# Designing a minibinder against a Clostridium perfringens histidine kinase

The target is a histidine kinase from Clostridium perfringens: MNWEEELVIKNRKLKFDKNLIDRAMCNIVNNIMEYADKYKVNLHPSYVSQQYLDIGKENKVRVLFSFLDDDTLRIKIDNASLKFATISLNGYYCTVEYNNLNDEDKPNYKTNYYYNLSEEILSEVIGNVLRINKEI

The starting minibinder is: SYAERVERLYRELLELYSREFEENGGEPSPAVTEAYRYAKALYRKAKRGEPITPEEMARLERLYRAA

Every structure, gain and loss described here is a computational estimate, not a measurement.

## Aromatic residues facing target S66 to T72

The first variant combines Y10->F and Y36->F in the binder. Y10 has no steady target contact, and Y36 only grazes target D69 and T72. Predicted affinity is far lower than for the parent sequence (the best design so far), and no reliable binding pose emerges. The contacts do not explain why removing two hydroxyls costs so much.

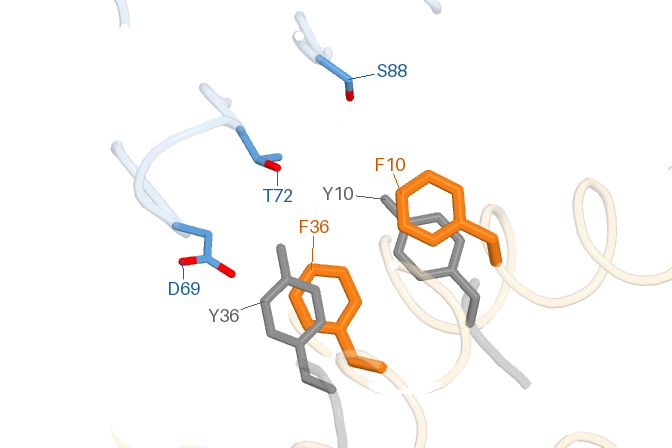
Y10->F and Y36->F, with old side chains in gray, new ones in orange, and target D69, T72 and S88 in blue. Only one of the repeated predictions is pictured each time, with dashes for its possible hydrogen bonds; the description keeps to bonds found in a majority of the models.

Next come Y17->L and F21->M on binder helix 1. Y17 rests against target L68 and hydrogen bonds to its backbone, while F21 covers target S66, F67 and L68. The variant comes out far behind in the prediction, without a dependable pose. Flat rings may suit this strand better than aliphatic chains, although the two effects cannot be separated.

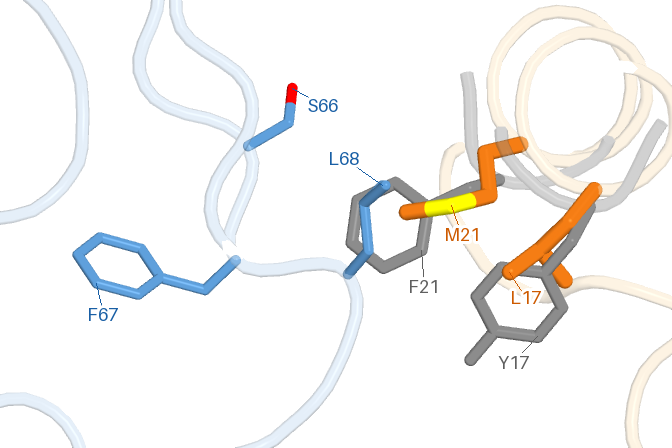
Y17->L and F21->M, overlaid on the parent's pose beside target S66, F67 and L68.

Y17->R changes only the tyrosine that lies against target L68 and bonds to its backbone. This is predicted to be very damaging, and the binder's placement becomes uncertain. Arginine can donate hydrogen bonds, but it probably cannot replace a rigid ring that both covers the leucine and positions a hydroxyl.

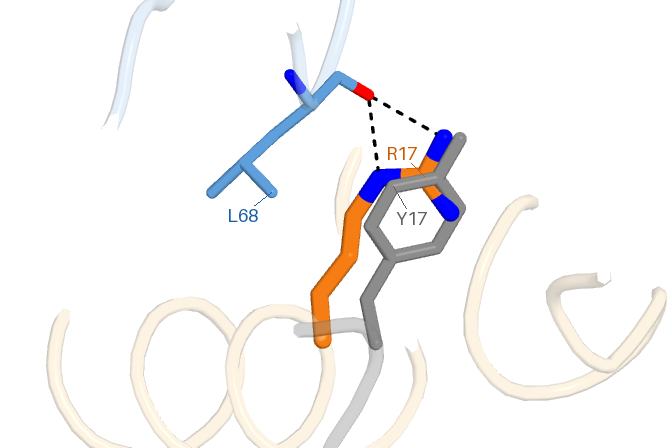
Y17->R next to target L68.

Another variant pairs Y17->I, at the same L68 contact, with R44->K on helix 2. R44 forms a salt bridge with target D71 and hydrogen bonds to target N90 and the L89 backbone. Predicted affinity decreases sharply, and no convincing complex forms. Isoleucine lacks the hydroxyl and lysine has fewer hydrogen-bonding options than arginine, so either could contribute.

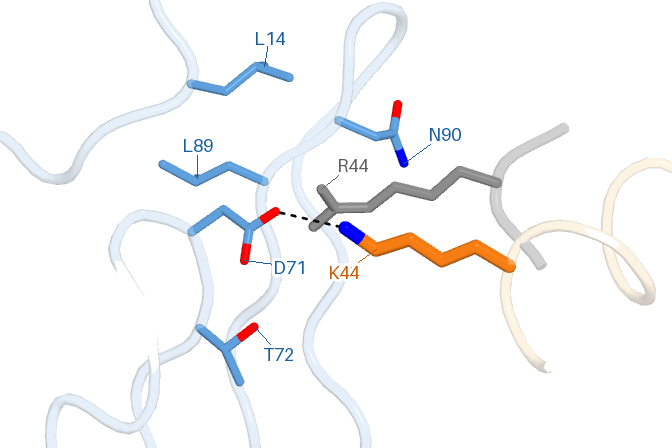
R44->K near target D71, T72, L89 and N90.

## Contacts across the target's strands

E15->Q and R44->F remove two binder charges. E15 pairs with target R74, and R44 makes its polar contacts with target D71, L89 and N90. Predicted affinity increases, and this becomes the parent sequence.

The pose shifts, placing F44 against target S88, N90 and T95, while Q15 meets target F84 and bonds to the L82 backbone. Binder L14 gains target F84 and T86, and binder R11 gains a hydrogen bond to target N99, though some contacts go, including the salt bridge from binder R37 to target D69. The small polar side chains under F44 plausibly offer a shallow platform for a ring.

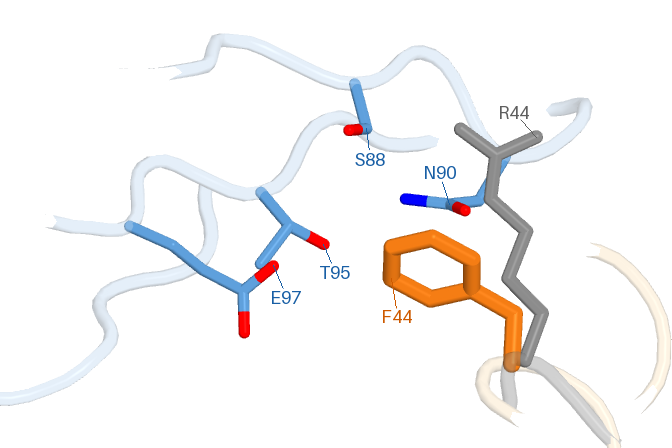
R44->F among target S88, N90, T95 and E97, with the old binder superimposed on the new pose.

Q15->E restores the charge where glutamine touches target L82 and F84. The variant comes out behind in the prediction, with E15 merely brushing target N100. Glutamine therefore contributes when F44 is present, probably because its amide can donate a hydrogen bond and a carboxylate cannot.

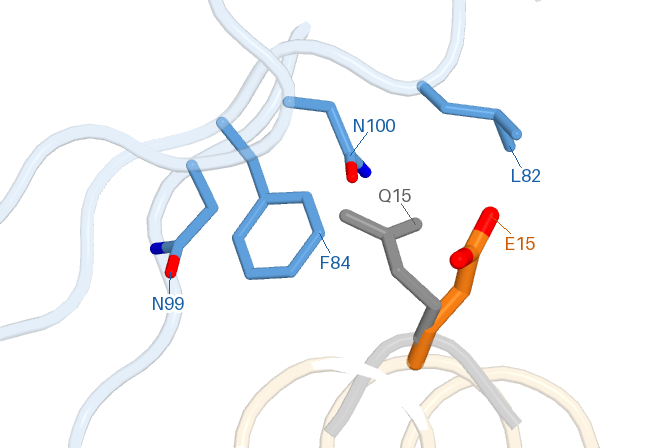
Q15->E with target L82, F84, N99 and N100.

S18->V replaces a serine that hydrogen bonds to target R74 and sits against target F84. Predicted affinity is much lower, and the model finds no trustworthy pose. In this background, losing the hydroxyl or fitting in a branched side chain may unsettle the interface.

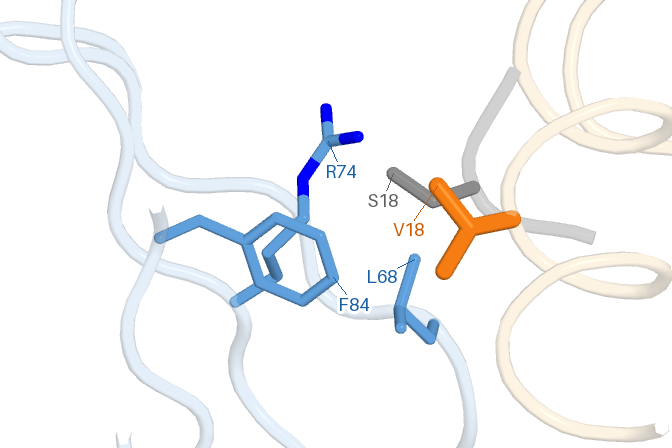
S18->V beside target L68, R74 and F84.

Y17->W and E22->Y enlarge two helix 1 residues. Y17 still holds target L68, while E22 forms salt bridges with target R74 and K76, close to the like charge of target D78. The pair is predicted to be severely damaging and leaves the pose unresolved. Tryptophan may not reproduce tyrosine's bonding geometry, and Y22 gives up a complementary charge.

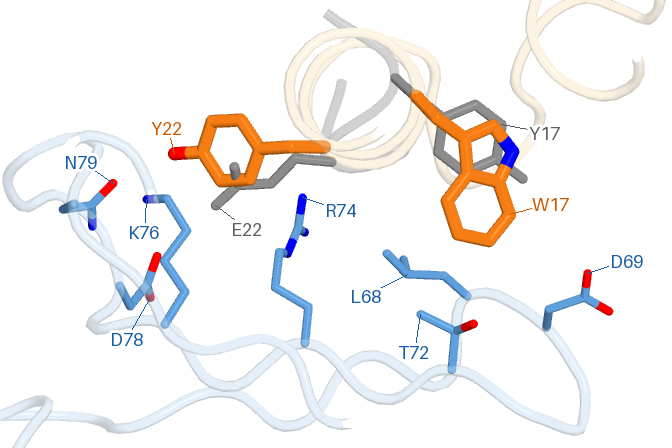
Y17->W and E22->Y near target L68, R74, K76 and D78.

F44->H swaps the ring lying on target S88, N90 and T95 for a smaller, more polar one. Predicted affinity decreases steeply. H44 touches and hydrogen bonds to N90 but loses the other two residues. Binder Q15 also lets go of target L82, and binder F21 of target S66. Broad coverage seems to matter more here than a hydrogen bond.

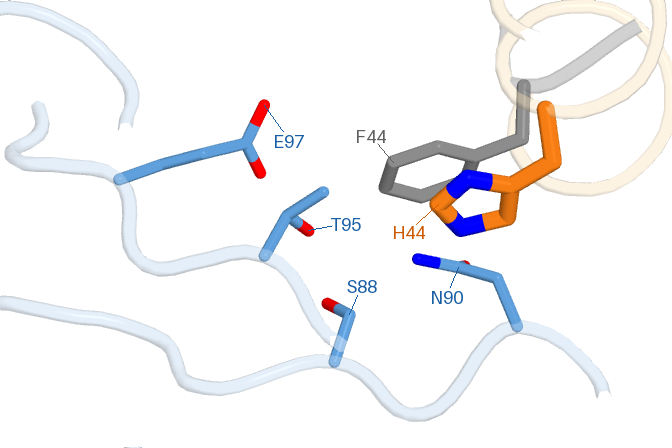
F44->H against target S88, N90, T95 and E97.

## Around target E97

Q15->N shortens the residue reaching target L82 and F84, and the accompanying Y43->F alters a tyrosine that leans on target E97 and hydrogen bonds to it. The variant falls far behind in the prediction, with no well-defined pose. Shorter reach, the missing hydroxyl or both could be responsible.

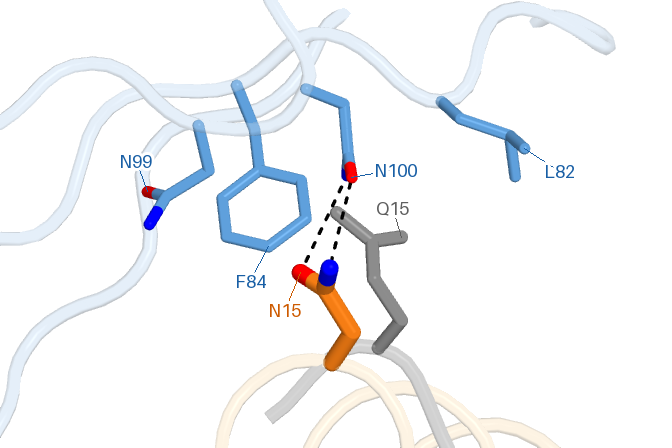
Q15->N with target L82, F84, N99 and N100.

Y43->K puts a positive charge in place of that tyrosine contact with target E97. Predicted affinity is lower, even though K43 forms a salt bridge with E97. Binder E7 now sits near the same acid, and binder Q15 loses its bond to target L82. A flexible ion pair may be poor compensation for a ring that both packs and hydrogen bonds.

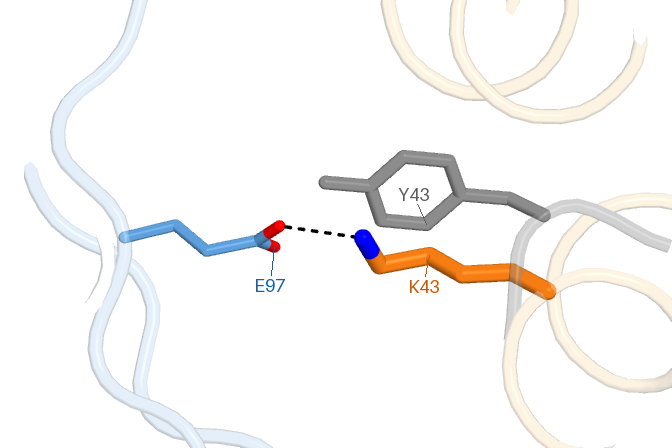
Y43->K facing target E97.

Y10->R changes a residue that only skims target E97. It is predicted to be damaging. R10 pairs with E97, and binder R37 and K40 gain salt bridges to target D69 and D71. However, binder R11, L14 and Q15 lose contacts with target N99, F84 and L82, respectively. The added ion pairs appear to come at the expense of helix 1's fit.

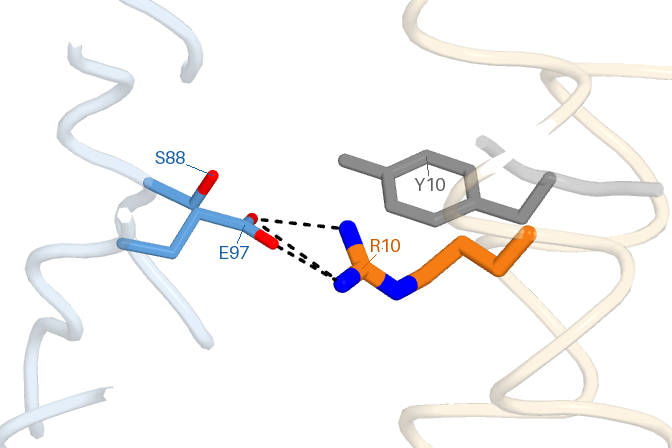
Y10->R near target S88 and E97.

Y17->L with F44->R replaces the rings on target L68 and on target S88, N90 and T95. Predicted affinity is far lower, and the binder cannot be placed reliably. This fits the earlier evidence for both rings, without showing which loss matters more.

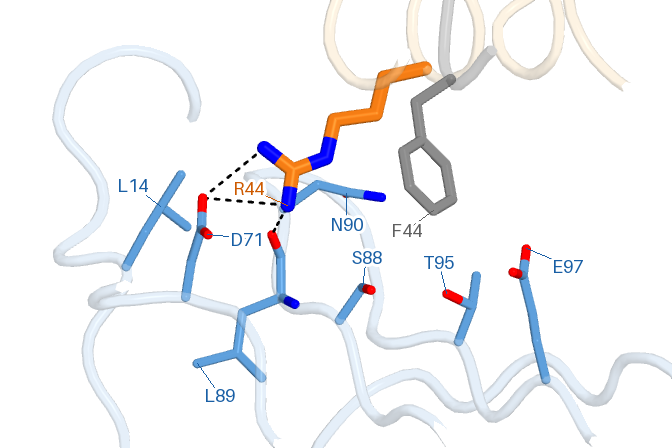
F44->R amid target D71, S88, N90 and T95.

## The charged stretch from target D69 to K76

S18->V is now combined with Y36->W. S18 contacts target R74 and F84, while Y36 lightly touches target L68, D69 and T72. The variant comes out ahead in the prediction, and both substitutions enter the parent sequence.

V18 nestles against target L68 and R74, and W36 lies on target D69 and T72. Binder R37 and K40 gain salt bridges to target D69 and D71, and binder Q15 moves its hydrogen bond from target L82 to N100. Valine alone fares very badly on the same parent, so W36 makes the difference, perhaps by seating helix 2 in a way that accommodates V18. Tryptophan without the valine remains untested.

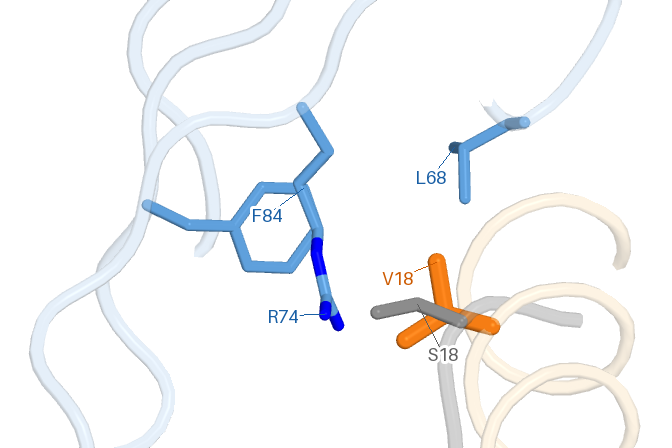
S18->V with target L68, R74 and F84.

Q15->M and K40->R come next. Q15 touches target F84 and bonds to N100, while K40 bridges target D69 and D71 and hydrogen bonds to T72. Predicted affinity decreases greatly. In a shifted pose, M15 contacts F84 and N100 without a hydrogen bond, and R40 keeps D71 and T72 but loses D69. Either missing polar contact could matter.

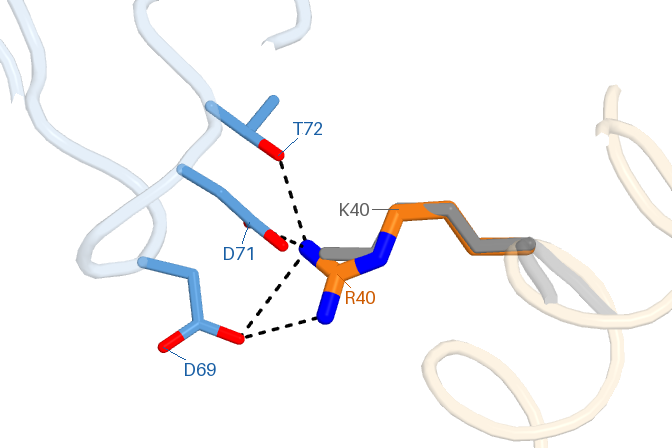
K40->R beside target D69, D71 and T72.

K40->P and K47->N replace the lysine engaging target D69, D71 and T72 and another that hardly reaches target Y113. The combination is predicted to be highly damaging, with no credible pose. Proline is the likelier cause, since it removes the charge and tends to disrupt helices, but it is not tested alone.

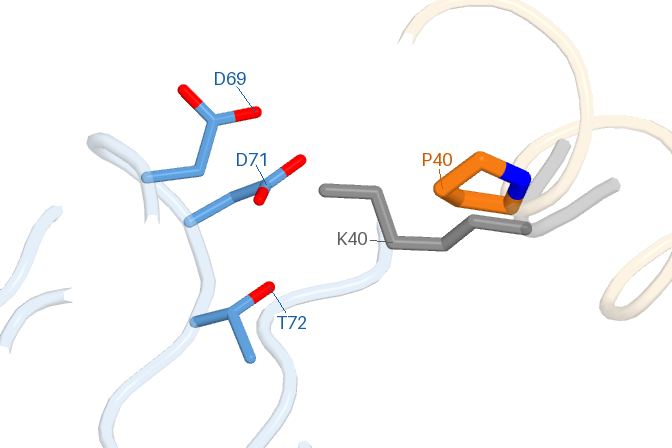
K40->P, overlaid on the parent's pose near target D69, D71 and T72.

E22->D shortens the acid that pairs with target R74 and K76. Predicted affinity is higher, and the substitution is kept. D22 retains only the R74 salt bridge. Binder V18 trades target R74 for F84, binder Q15 leaves F84, and binder F21 regains target S66. The shorter side chain may let helix 1 pack more favorably while preserving charge complementarity.

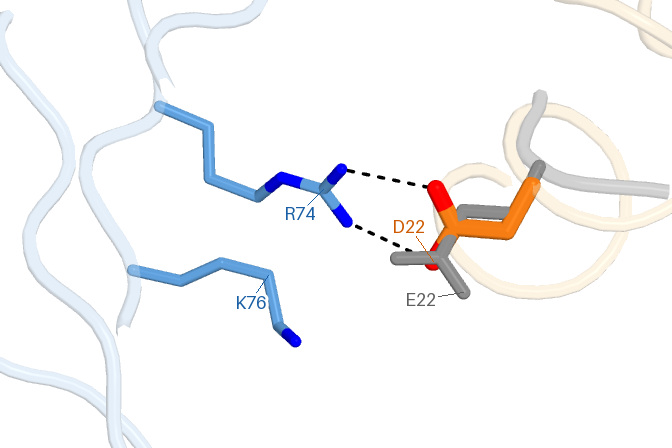
E22->D next to target R74 and K76.

## What this target wants from a binder

The best design carries E15->Q, S18->V, E22->D, Y36->W and R44->F. It comes out far ahead of the start in the prediction and has a confidently modelled interface.

Its sequence is: SYAERVERLYRELLQLYVREFDENGGEPSPAVTEAWRYAKALYFKAKRGEPITPEEMARLERLYRAA

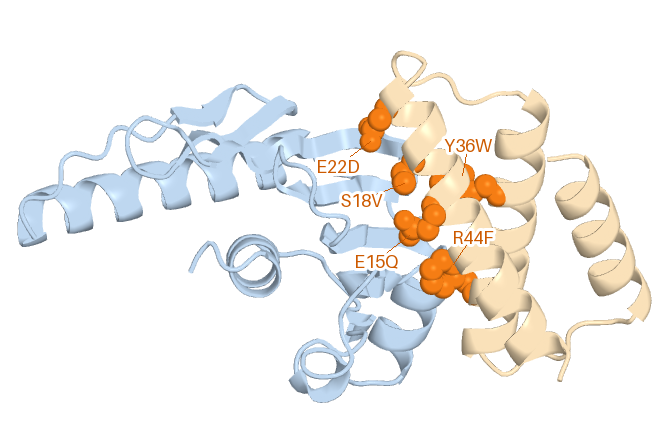
The whole final complex, with the target in pale blue, the binder in pale orange, and side chains that differ from the start as orange spheres.

On helix 1, the predictions favor a tyrosine at 17 that covers target L68 and bonds to its backbone. Every variant replacing it falls far behind, although only arginine is tested alone. Binder L14, V18 and F21 extend the nonpolar contact over target F84 and S66 to L68, with valine favored only alongside W36. Position 15 does best as a neutral glutamine able to donate a hydrogen bond, and position 22 as a short acid facing target R74.

On helix 2, the predictions favor aromatic rings even over polar target residues: W36 on D69 and T72, Y43 on E97, and F44 on S88, N90 and T95. Binder R37 and K40 supply positive charge for target D69 and D71, and binder R48 rests on target Y93.

The predictions argue against histidine at 44, against replacing binder Y10 or Y43 with a basic residue to reach target E97, and probably against proline within helix 2. An extra salt bridge or hydrogen bond does not reliably raise predicted affinity here when packing is lost with it.